Biochemist: What is the target, and what does the starting design look like?

Structural biologist: The target is glycine cleavage system H protein, and the binder is an antibody Fv. Every structure and outcome here is computed, and none rests on a binding measurement.

Biochemist: The target sequence is: MGVVRGCEVPEDLLYNIDNNVWIRKESDGTATVGLTSYACSLAGQIVSYTPKKVGKAVKKDKSCATVESGKWVGPAKTPVSGEVVATNDAVAAKPGLINEDPYGEGWLVKIKPDDWDGETGDLKTGGDALAAFEAKMDSDGFGGC

The starting heavy and light chains are: VH: QVQLQQSRAELARPGASVKMSCKASGYSFALYDIQWVKQRPGQALEWIGYILPVLDMWKNNQKFKDKATLTADKSSSTAYMQLSSLTSDDSAVYYCAREGKTDHYWGQGTTLTVSS VL: DIVLTQSPAILSVTPGDSVSLSCRASQSVGTELHWYQQRSHESPRLLITYATTLASGIPSRFSGNGSGTDFTLNINSVETEDFGMYFCQQVKGGRYTFGGGTKLEIK

The two are predicted to dock like this:
């Protein structure tokens, strides 16, 4: 488990650093998308979650779900294009799971990717992701989780 | 010094759109909300909405839901507001302001005049 | 929307007077209320945040009190630079509203 300024950053996930999302390819060929712990720290307590419906096509860097905290509403931007194949009923019932377990139970959508190899080349993982998050936290002026 | 530099005055015709800018300096742009406020001559301030640049998250006054679109560009430290389907009621000074816990900083305002 | 009613609309005073400006909310906002000053032809300036906290760089002659629905901005010993408009703003729940303002003018 990687940690950057107190924020958890699992080293086995792929990250879009600027959009603050992670993605993990599953053994069945689908991919799971969620928010980073950094995004959750910045957003505060999530109170609403509205994913794109199962069957909807989504494009890389466009919304796959909308989240609302007490103050703001905004998109979680998918790291890859594809079709939404699952949404998270547990998060729908308890949106705060996103804050409590962003890398586990707090996942947002599952996508069947259109072109995994073609669209994941700009994503970071492992030590590169840790270094990139630290640089982003410096650039943002963020002190820590 | 924290500064918010707003774009110059705009003259537009009814039905058009305009996009105003608010360039921030002197602080870490990403982590602070930028709010937008309308003030018609001799009238009170009216909240339009705000945006948190780091997450591209926002909230609007419902009155402006179809009128104003808020965006931010972290690479240039600039917030934008686009006003669409302009009418004479949109003639006003528009301010951006950085929100914080104990300090709010305001831009100088952008005057929009909508006339035929 | 939460309506903020400011009174009086106009307050005429002599420099050196102490004054109180009222802001009443249509429903409770707790302490989530800010006060702004706006001098003629200038941008608004934050005076008081969260009902009672003096903003950075604001003289101690300004103070705020209140909670719930009734809020007061106090100016002890008004100075010539204090003349202008004063607005309250509520920020409860992230859906902001402003009051109509009080004009502080020289007598």
């Amino acid at each position: 488990m990687g940690v950057v300024r107190g924020c958890e950053v699992p080293e086995d996930l792929l990250y879009n650093i600027d959009n603050n999302v992670w993605i993990r390819k599953e053994s069945d060929g689908t991919a799971t998308v969620g928010l980073t712990s950094y995004a959750c720290s910045l957003a505060g307590q999530i109170v609403s979650y509205t994913p794109k419906k199962v069957g909807k096509a989504v494009k890389k860097d466009k919304s796959c779900a909308t989240v609302e905290s007490g103050k703001w509403v905004g998109p979680a931007k998918t790291p890859v294009s594809g079709e939404v194949v699952a949404t998270n009923d547990a998060v729908a019932a308890k949106p705060g799971l996103i804050n409590e377990d962003p890398y586990g139970e707090g996942w947002l959508v599952k996508i069947k990717p259109d072109d995994w190899d073609g669209e994941t080349g700009d994503l970071k993982t492992g030590g590169d992701a840790l270094a990139a998050f630290e640089a982003k936290m410096d650039s943002d002026g963020f002190g820590g989780c | 010094q924290v500064q918010l530099q707003q774009s110059r005055a705009e003259l537009a015709r009814p039905g058009a759109s305009v996009k105003m800018s608010c360039k921030a300096s002197g602080y870490s742009f990403a982590l602070y909300d930028i709010q937008w406020v309308k003030q018609r001559p001799g009238q009170a301030l009216e909240w339009i909405g705000y945006i948190l640049p780091v997450l591209d998250m926002w909230k609007n006054n419902q009155k402006f839901k179809d009128k104003a679109t808020l965006t931010a560009d972290k690479s240039s430290s600039t917030a934008y507001m686009q006003l669409s389907s302009l009418t004479s009621d949109d003639s006003a000074v528009y301010y951006c302001a950085r929100e914080g816990k104990t300090d709010h900083y305001w831009g100088q305002g952008t005057t929009l005049t909508v006339s035929s | 929307d939460i309506v903020l009613t400011q009174s009086p609309a106009i307050l005429s005073v002599t420099p050196g007077d102490s004054v109180s400006l009222s802001c009443r909310a249509s429903q409770s906002v707790g302490t989530e209320l800010h006060w702004y000053q706006q001098r003629s032809h200038e941008s608004p300036r934050l005076l008081i945040t969260y009902a009672t906290t003096l903003a950075s760089g604001i003289p101690s002659r300004f103070s705020g009190n209140g909670s719930g629905t009734d809020f007061t901005l106090n100016i002890n010993s008004v100075e010539t630079e204090d003349f202008g408009m004063y607005f309250c703003q509520q920020v409860k729940g992230g859906r902001y509203t402003f009051g109509g303002g009080t004009k502080l003018e020289i007598k």

How do they sit together?

Structural biologist: The heavy chain dominates, chiefly through CDR-H2; numbering runs sequentially along each chain. Heavy V54 and L55 lie against the target helix carrying L42, while heavy Y50, L52 and M57 gather around target W72. Heavy W58 makes a backbone hydrogen bond with target V73. Heavy D33 and E99 form salt bridges with target K71, and heavy A30 and L31 rest against target D140.

Biochemist: The first candidate is heavy M57F. How does it fare?

Structural biologist: It scores above the start and becomes the incumbent. The methionine in CDR-H2 touches target W72, V73 and G74. Phenylalanine keeps those contacts and also reaches A43, V67 and P75. A broad, rigid ring probably fills this nonpolar patch between helix and strands better than a thin, flexible chain.

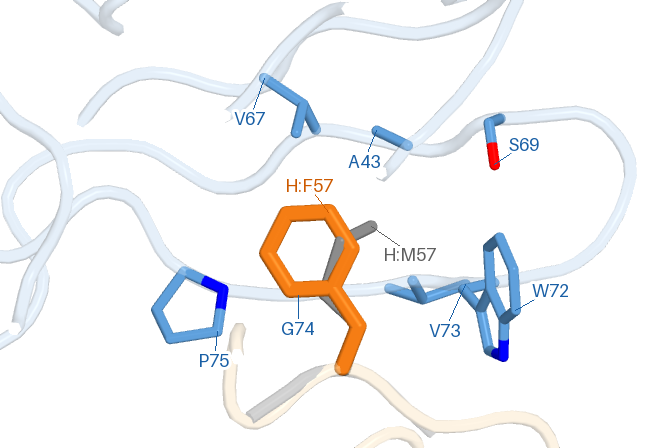
Heavy M57F is shown with target A43, V67, W72 and P75, with the old side chain gray, the new one orange and target residues blue. In every panel, a dashed line is a polar contact in that particular model; the text goes by what most predictions agree on, which may be fewer bonds.

Biochemist: What about heavy V54Y, in the same loop?

Structural biologist: The predicted effect is strongly negative. Valine sits against target L42, but with tyrosine the complex has no reliable modelled arrangement, so there are no new contacts to describe. The ring may be too large for the space beside the helix.

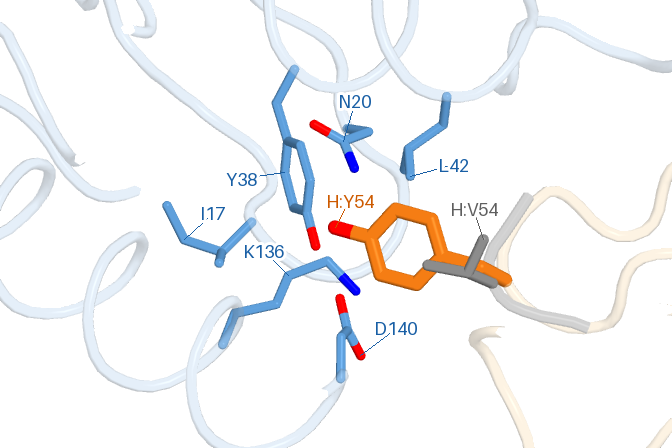
Heavy V54Y is laid onto the earlier design's pose, with target Y38, L42, K136 and D140.

Biochemist: And heavy Y50K?

Structural biologist: It comes out ahead in the prediction and is carried forward with M57F. Like the tyrosine, this CDR-H2 lysine hydrogen-bonds to the backbone of target K71 and touches W72, though it no longer lies against K71. Heavy K59 trades a hydrogen bond to the target G70 backbone for a salt bridge with E68, and heavy L31 reaches target L42. Heavy D33 loses its salt bridge to K71 and its hydrogen bond to W72. The slimmer side chain may let its neighbours settle better, but the contacts don't single out a cause.

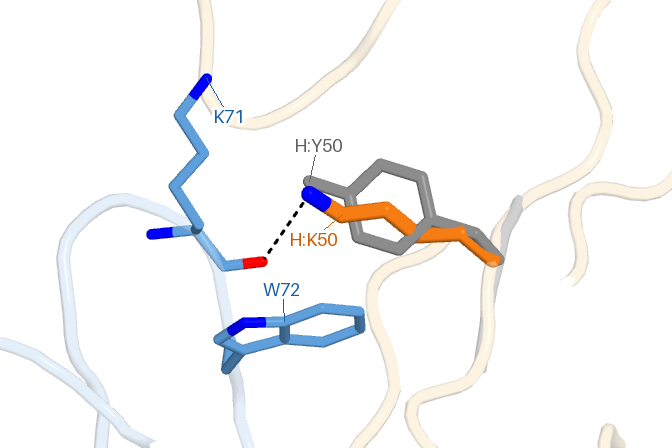
Heavy Y50K is shown with target K71 and W72.

Biochemist: How does heavy V54I compare?

Structural biologist: It scores below the incumbent. Isoleucine keeps valine's contact with target L42 and adds Y38 and D140. However, heavy A30 loses target D140, and heavy L55 loses target A43. I infer that the extra carbon nudges neighbouring residues out of place.

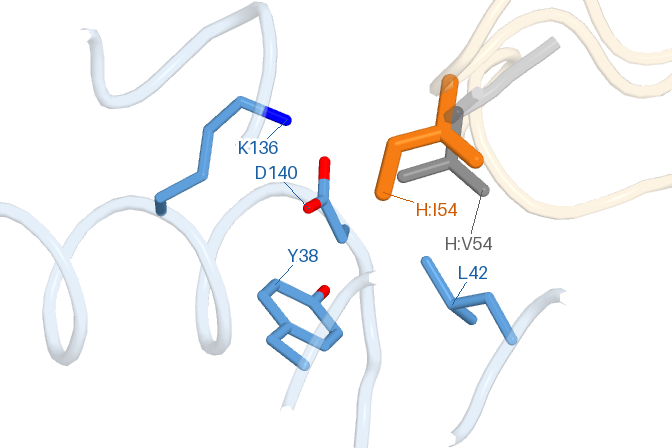
Heavy V54I is shown with target Y38, L42, K136 and D140.

Biochemist: What happens with heavy D56G?

Structural biologist: Predicted affinity increases, and the mutation joins the incumbent. The aspartate forms a salt bridge with target K77, whereas glycine makes no lasting contact. Yet heavy W58 now lies against target G74 and P75, and heavy K59 regains its hydrogen bond to the G70 backbone. Glycine allows backbone angles that other residues resist, so it may help CDR-H2 fit the strand. A salt bridge can also be worth little when it competes with water.

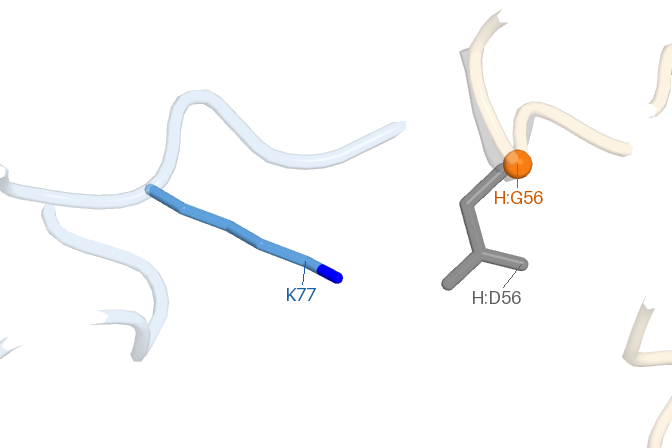
Heavy D56G is shown with target K77.

Biochemist: Next is heavy V54T.

Structural biologist: The prediction puts it behind the incumbent. Threonine has nearly valine's shape, with a hydroxyl replacing a methyl. It hydrogen-bonds to target K136 and D140 but gives up the contact with L42, and heavy K59 loses its bond to the target G70 backbone. The new polar bonds apparently don't repay the lost hydrophobic contact.

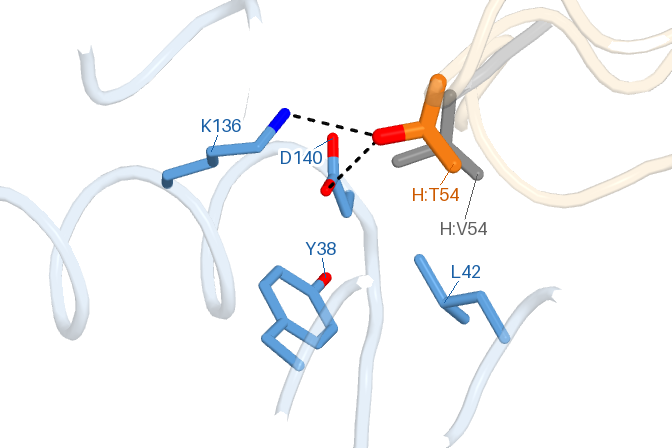
Heavy V54T is shown with target Y38, L42, K136 and D140.

Biochemist: And one residue along, heavy L55Y?

Structural biologist: That is predicted to be severely damaging. Leucine nestles against target A39, L42 and A43 on the helix, while the tyrosine candidate cannot be placed on the target with any certainty. A long, rigid ring with a polar tip probably doesn't fit there.

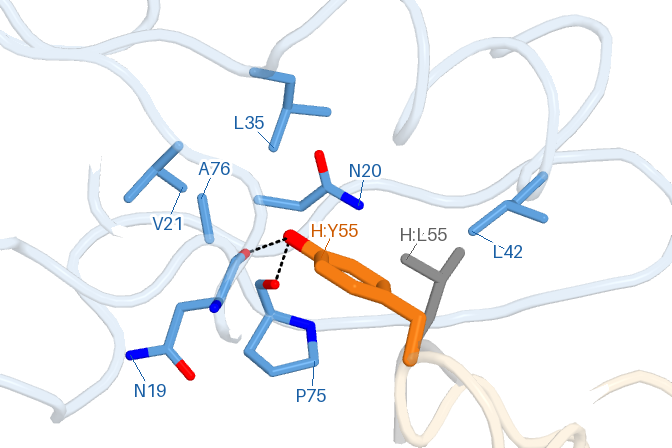
Heavy L55Y is shown with target N20, L35, L42 and P75.

Biochemist: What does heavy A30R do in CDR-H1?

Structural biologist: Its predicted effect is negative. Alanine simply touches target D140. Arginine keeps that contact and forms salt bridges with D18 and D140, and heavy K74 in the framework also pairs with D18. But the arginine comes close to the positive charge of target K136. That repulsion, with the cost of fixing a long side chain in place, may outweigh the gains.

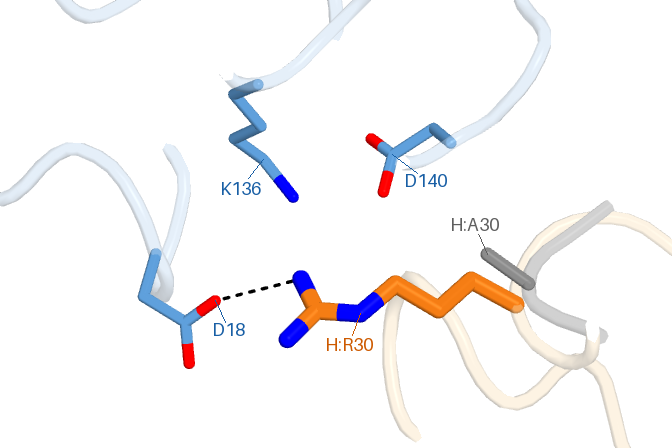
Heavy A30R is shown with target D18, K136 and D140.

Biochemist: How about heavy L55M?

Structural biologist: It is predicted to be tolerated, with no clear gain, so leucine stays. Methionine keeps target A39 and L42 and exchanges A43 for N20. Heavy F57 loses target V67 and P75, and heavy W58 also loses P75. A flexible, nonpolar chain near leucine's size seems able to serve here, despite those shifts.

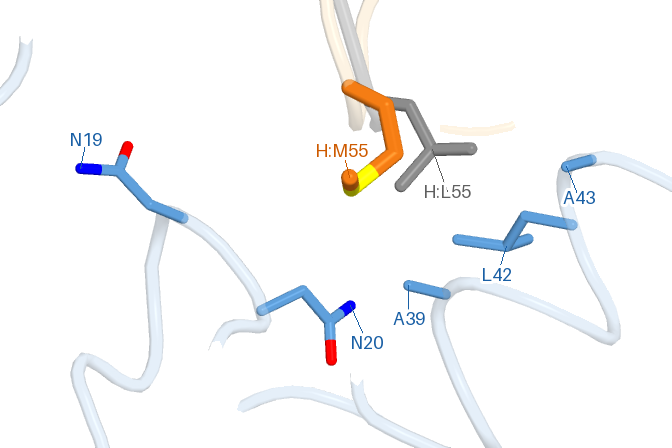
Heavy L55M is shown with target N20, A39, L42 and A43.

Biochemist: What is the outcome for heavy L52V?

Structural biologist: Predicted affinity decreases sharply. Both leucine and valine touch target W72, so the contacts don't explain the drop. Valine is shorter and branches next to the backbone, so it might cover the tryptophan less well or strain CDR-H2.

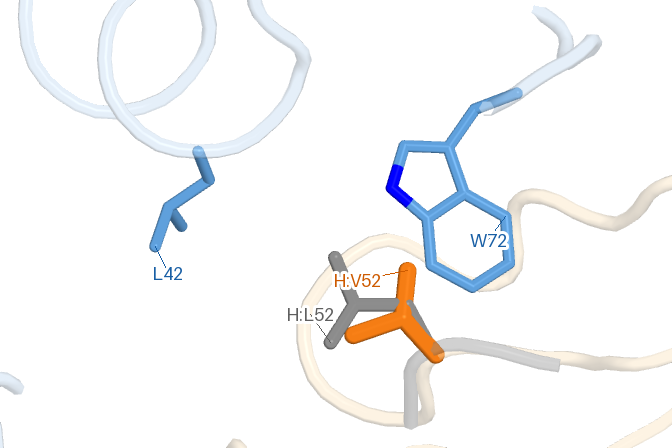
Heavy L52V is shown with target L42 and W72.

Biochemist: And heavy L52Y at the same position?

Structural biologist: It scores about level with the incumbent, which stays. Tyrosine keeps target W72, reaches L42 and hydrogen-bonds to the L42 backbone. Heavy D33 recovers its hydrogen bond to W72, while heavy F57 loses target A43. Together with the valine result, this suggests the position needs at least leucine's reach and has room for more.

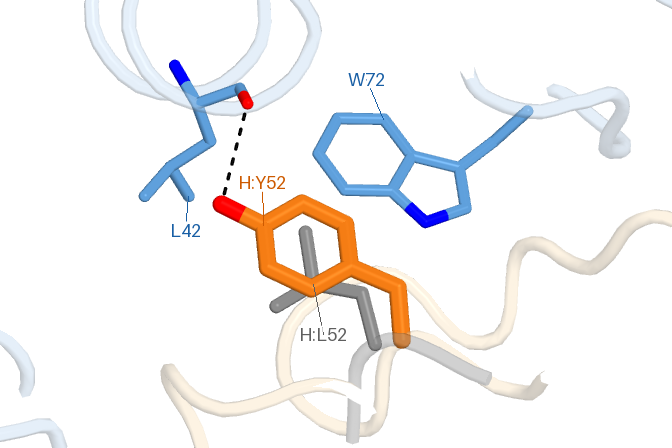
Heavy L52Y is shown with target L42 and W72.

Biochemist: What about light G94D?

Structural biologist: The predicted effect is neutral, and it isn't kept. This CDR-L3 glycine only grazes target G70 and K71. Aspartate rests against G70 but forms no salt bridge with K71, so its charge seems to find little use at the edge of the interface.

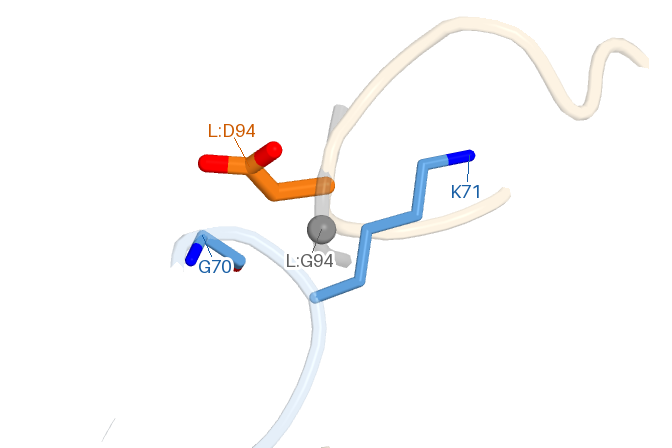
Light G94D is shown with target G70 and K71.

Biochemist: How does heavy V54I fare now that heavy G56 is present?

Structural biologist: Again it comes out behind in the prediction. Isoleucine adds target Y38 and D140 to the L42 contact as before, but this time heavy W58 loses target P75. On both backgrounds, local gains come with losses elsewhere, which suggests a tight fit around the valine.

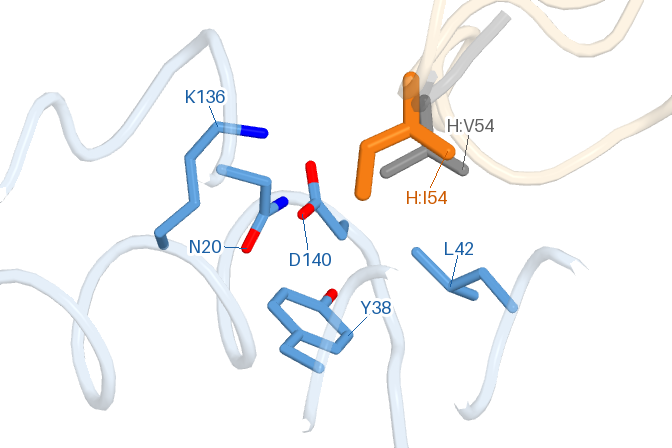
Heavy V54I is shown with target N20, Y38, L42, K136 and D140.

Biochemist: And heavy I51F?

Structural biologist: Predicted affinity is essentially unchanged, so isoleucine remains. Either side chain at this CDR-H2 position only brushes target W72. The residue probably faces mostly away from the target, where a ring adds little.

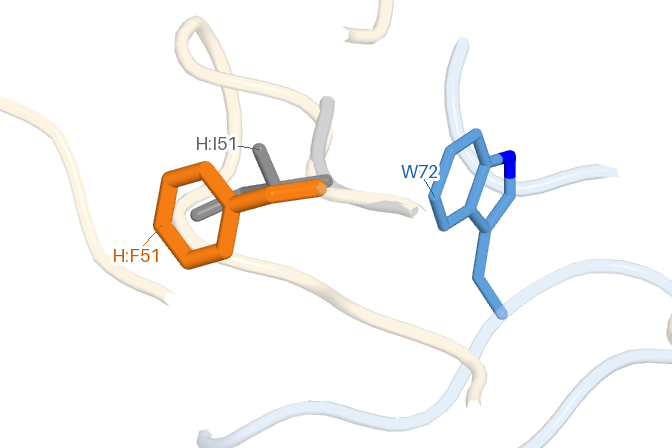
Heavy I51F is shown with target W72.

Biochemist: What does heavy F57W give?

Structural biologist: It ties with the incumbent in the prediction and isn't adopted. Tryptophan keeps phenylalanine's contacts with target A43, V67, W72, V73 and G74. It adds L35 and hydrogen-bonds to the P75 backbone instead of lying against that residue. The patch seems to accept either aromatic, with phenylalanine already supplying the benefit.

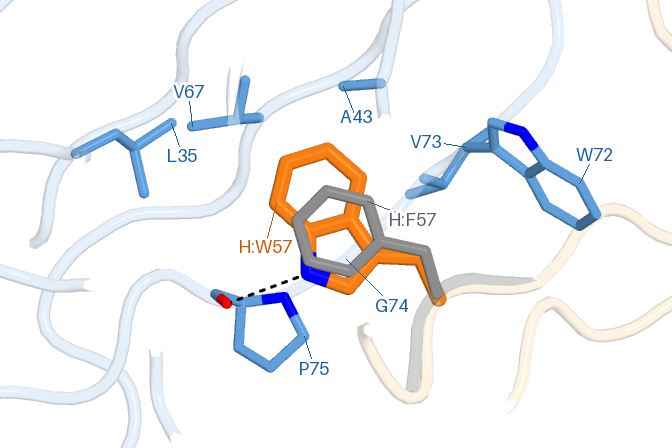
Heavy F57W is shown with target L35, A43, V67, W72 and P75.

Biochemist: Which design is best overall?

Structural biologist: The one carrying heavy Y50K, D56G and M57F. It scores far above the start, and its interface is predicted with confidence. Its sequences are: VH: QVQLQQSRAELARPGASVKMSCKASGYSFALYDIQWVKQRPGQALEWIGKILPVLGFWKNNQKFKDKATLTADKSSSTAYMQLSSLTSDDSAVYYCAREGKTDHYWGQGTTLTVSS VL: DIVLTQSPAILSVTPGDSVSLSCRASQSVGTELHWYQQRSHESPRLLITYATTLASGIPSRFSGNGSGTDFTLNINSVETEDFGMYFCQQVKGGRYTFGGGTKLEIK

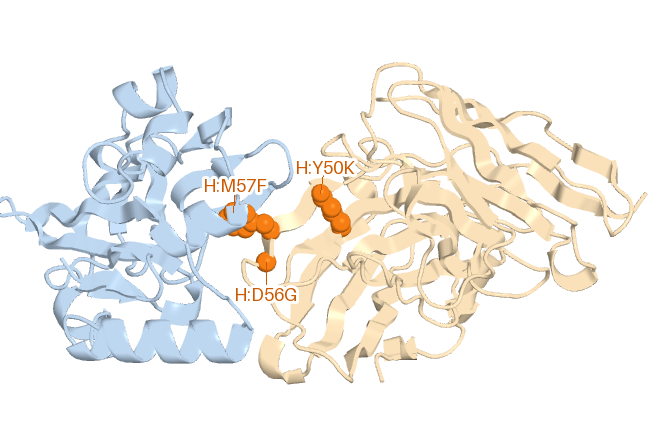
The whole final complex is shown with the target pale blue, the binder pale orange and the side chains that differ from the start as orange spheres.

Biochemist: So what does this target want from a binder?

Structural biologist: The predictions favor a closely fitted, largely nonpolar CDR-H2 spanning the target's L42 helix and the stretch from W72 to P75. Heavy 57 does best with an aromatic, either phenylalanine or tryptophan. Heavy 54 favors small, nonpolar valine against L42, and heavy 55 takes leucine or methionine. Against W72, heavy 52 accepts leucine or tyrosine, and heavy 50 prefers lysine to tyrosine. Glycine is favored over aspartate at heavy 56, probably because it eases the loop's fit.

Around that core, heavy W58 bonds to the target V73 backbone, heavy K59 engages target E68 and G70, and heavy S28, A30 and L31 hold the region around target D140. Those contacts persist in the best model, though of these residues only A30 is tested by mutation.

The predictions argue against a larger or polar residue at heavy 54, tyrosine at heavy 55, valine at heavy 52, and arginine at heavy 30, close to target K136. The mutations at heavy 51 and light 94 make little difference. Added salt bridges and hydrogen bonds don't reliably improve a candidate here, and the fit of the whole loop appears to matter more.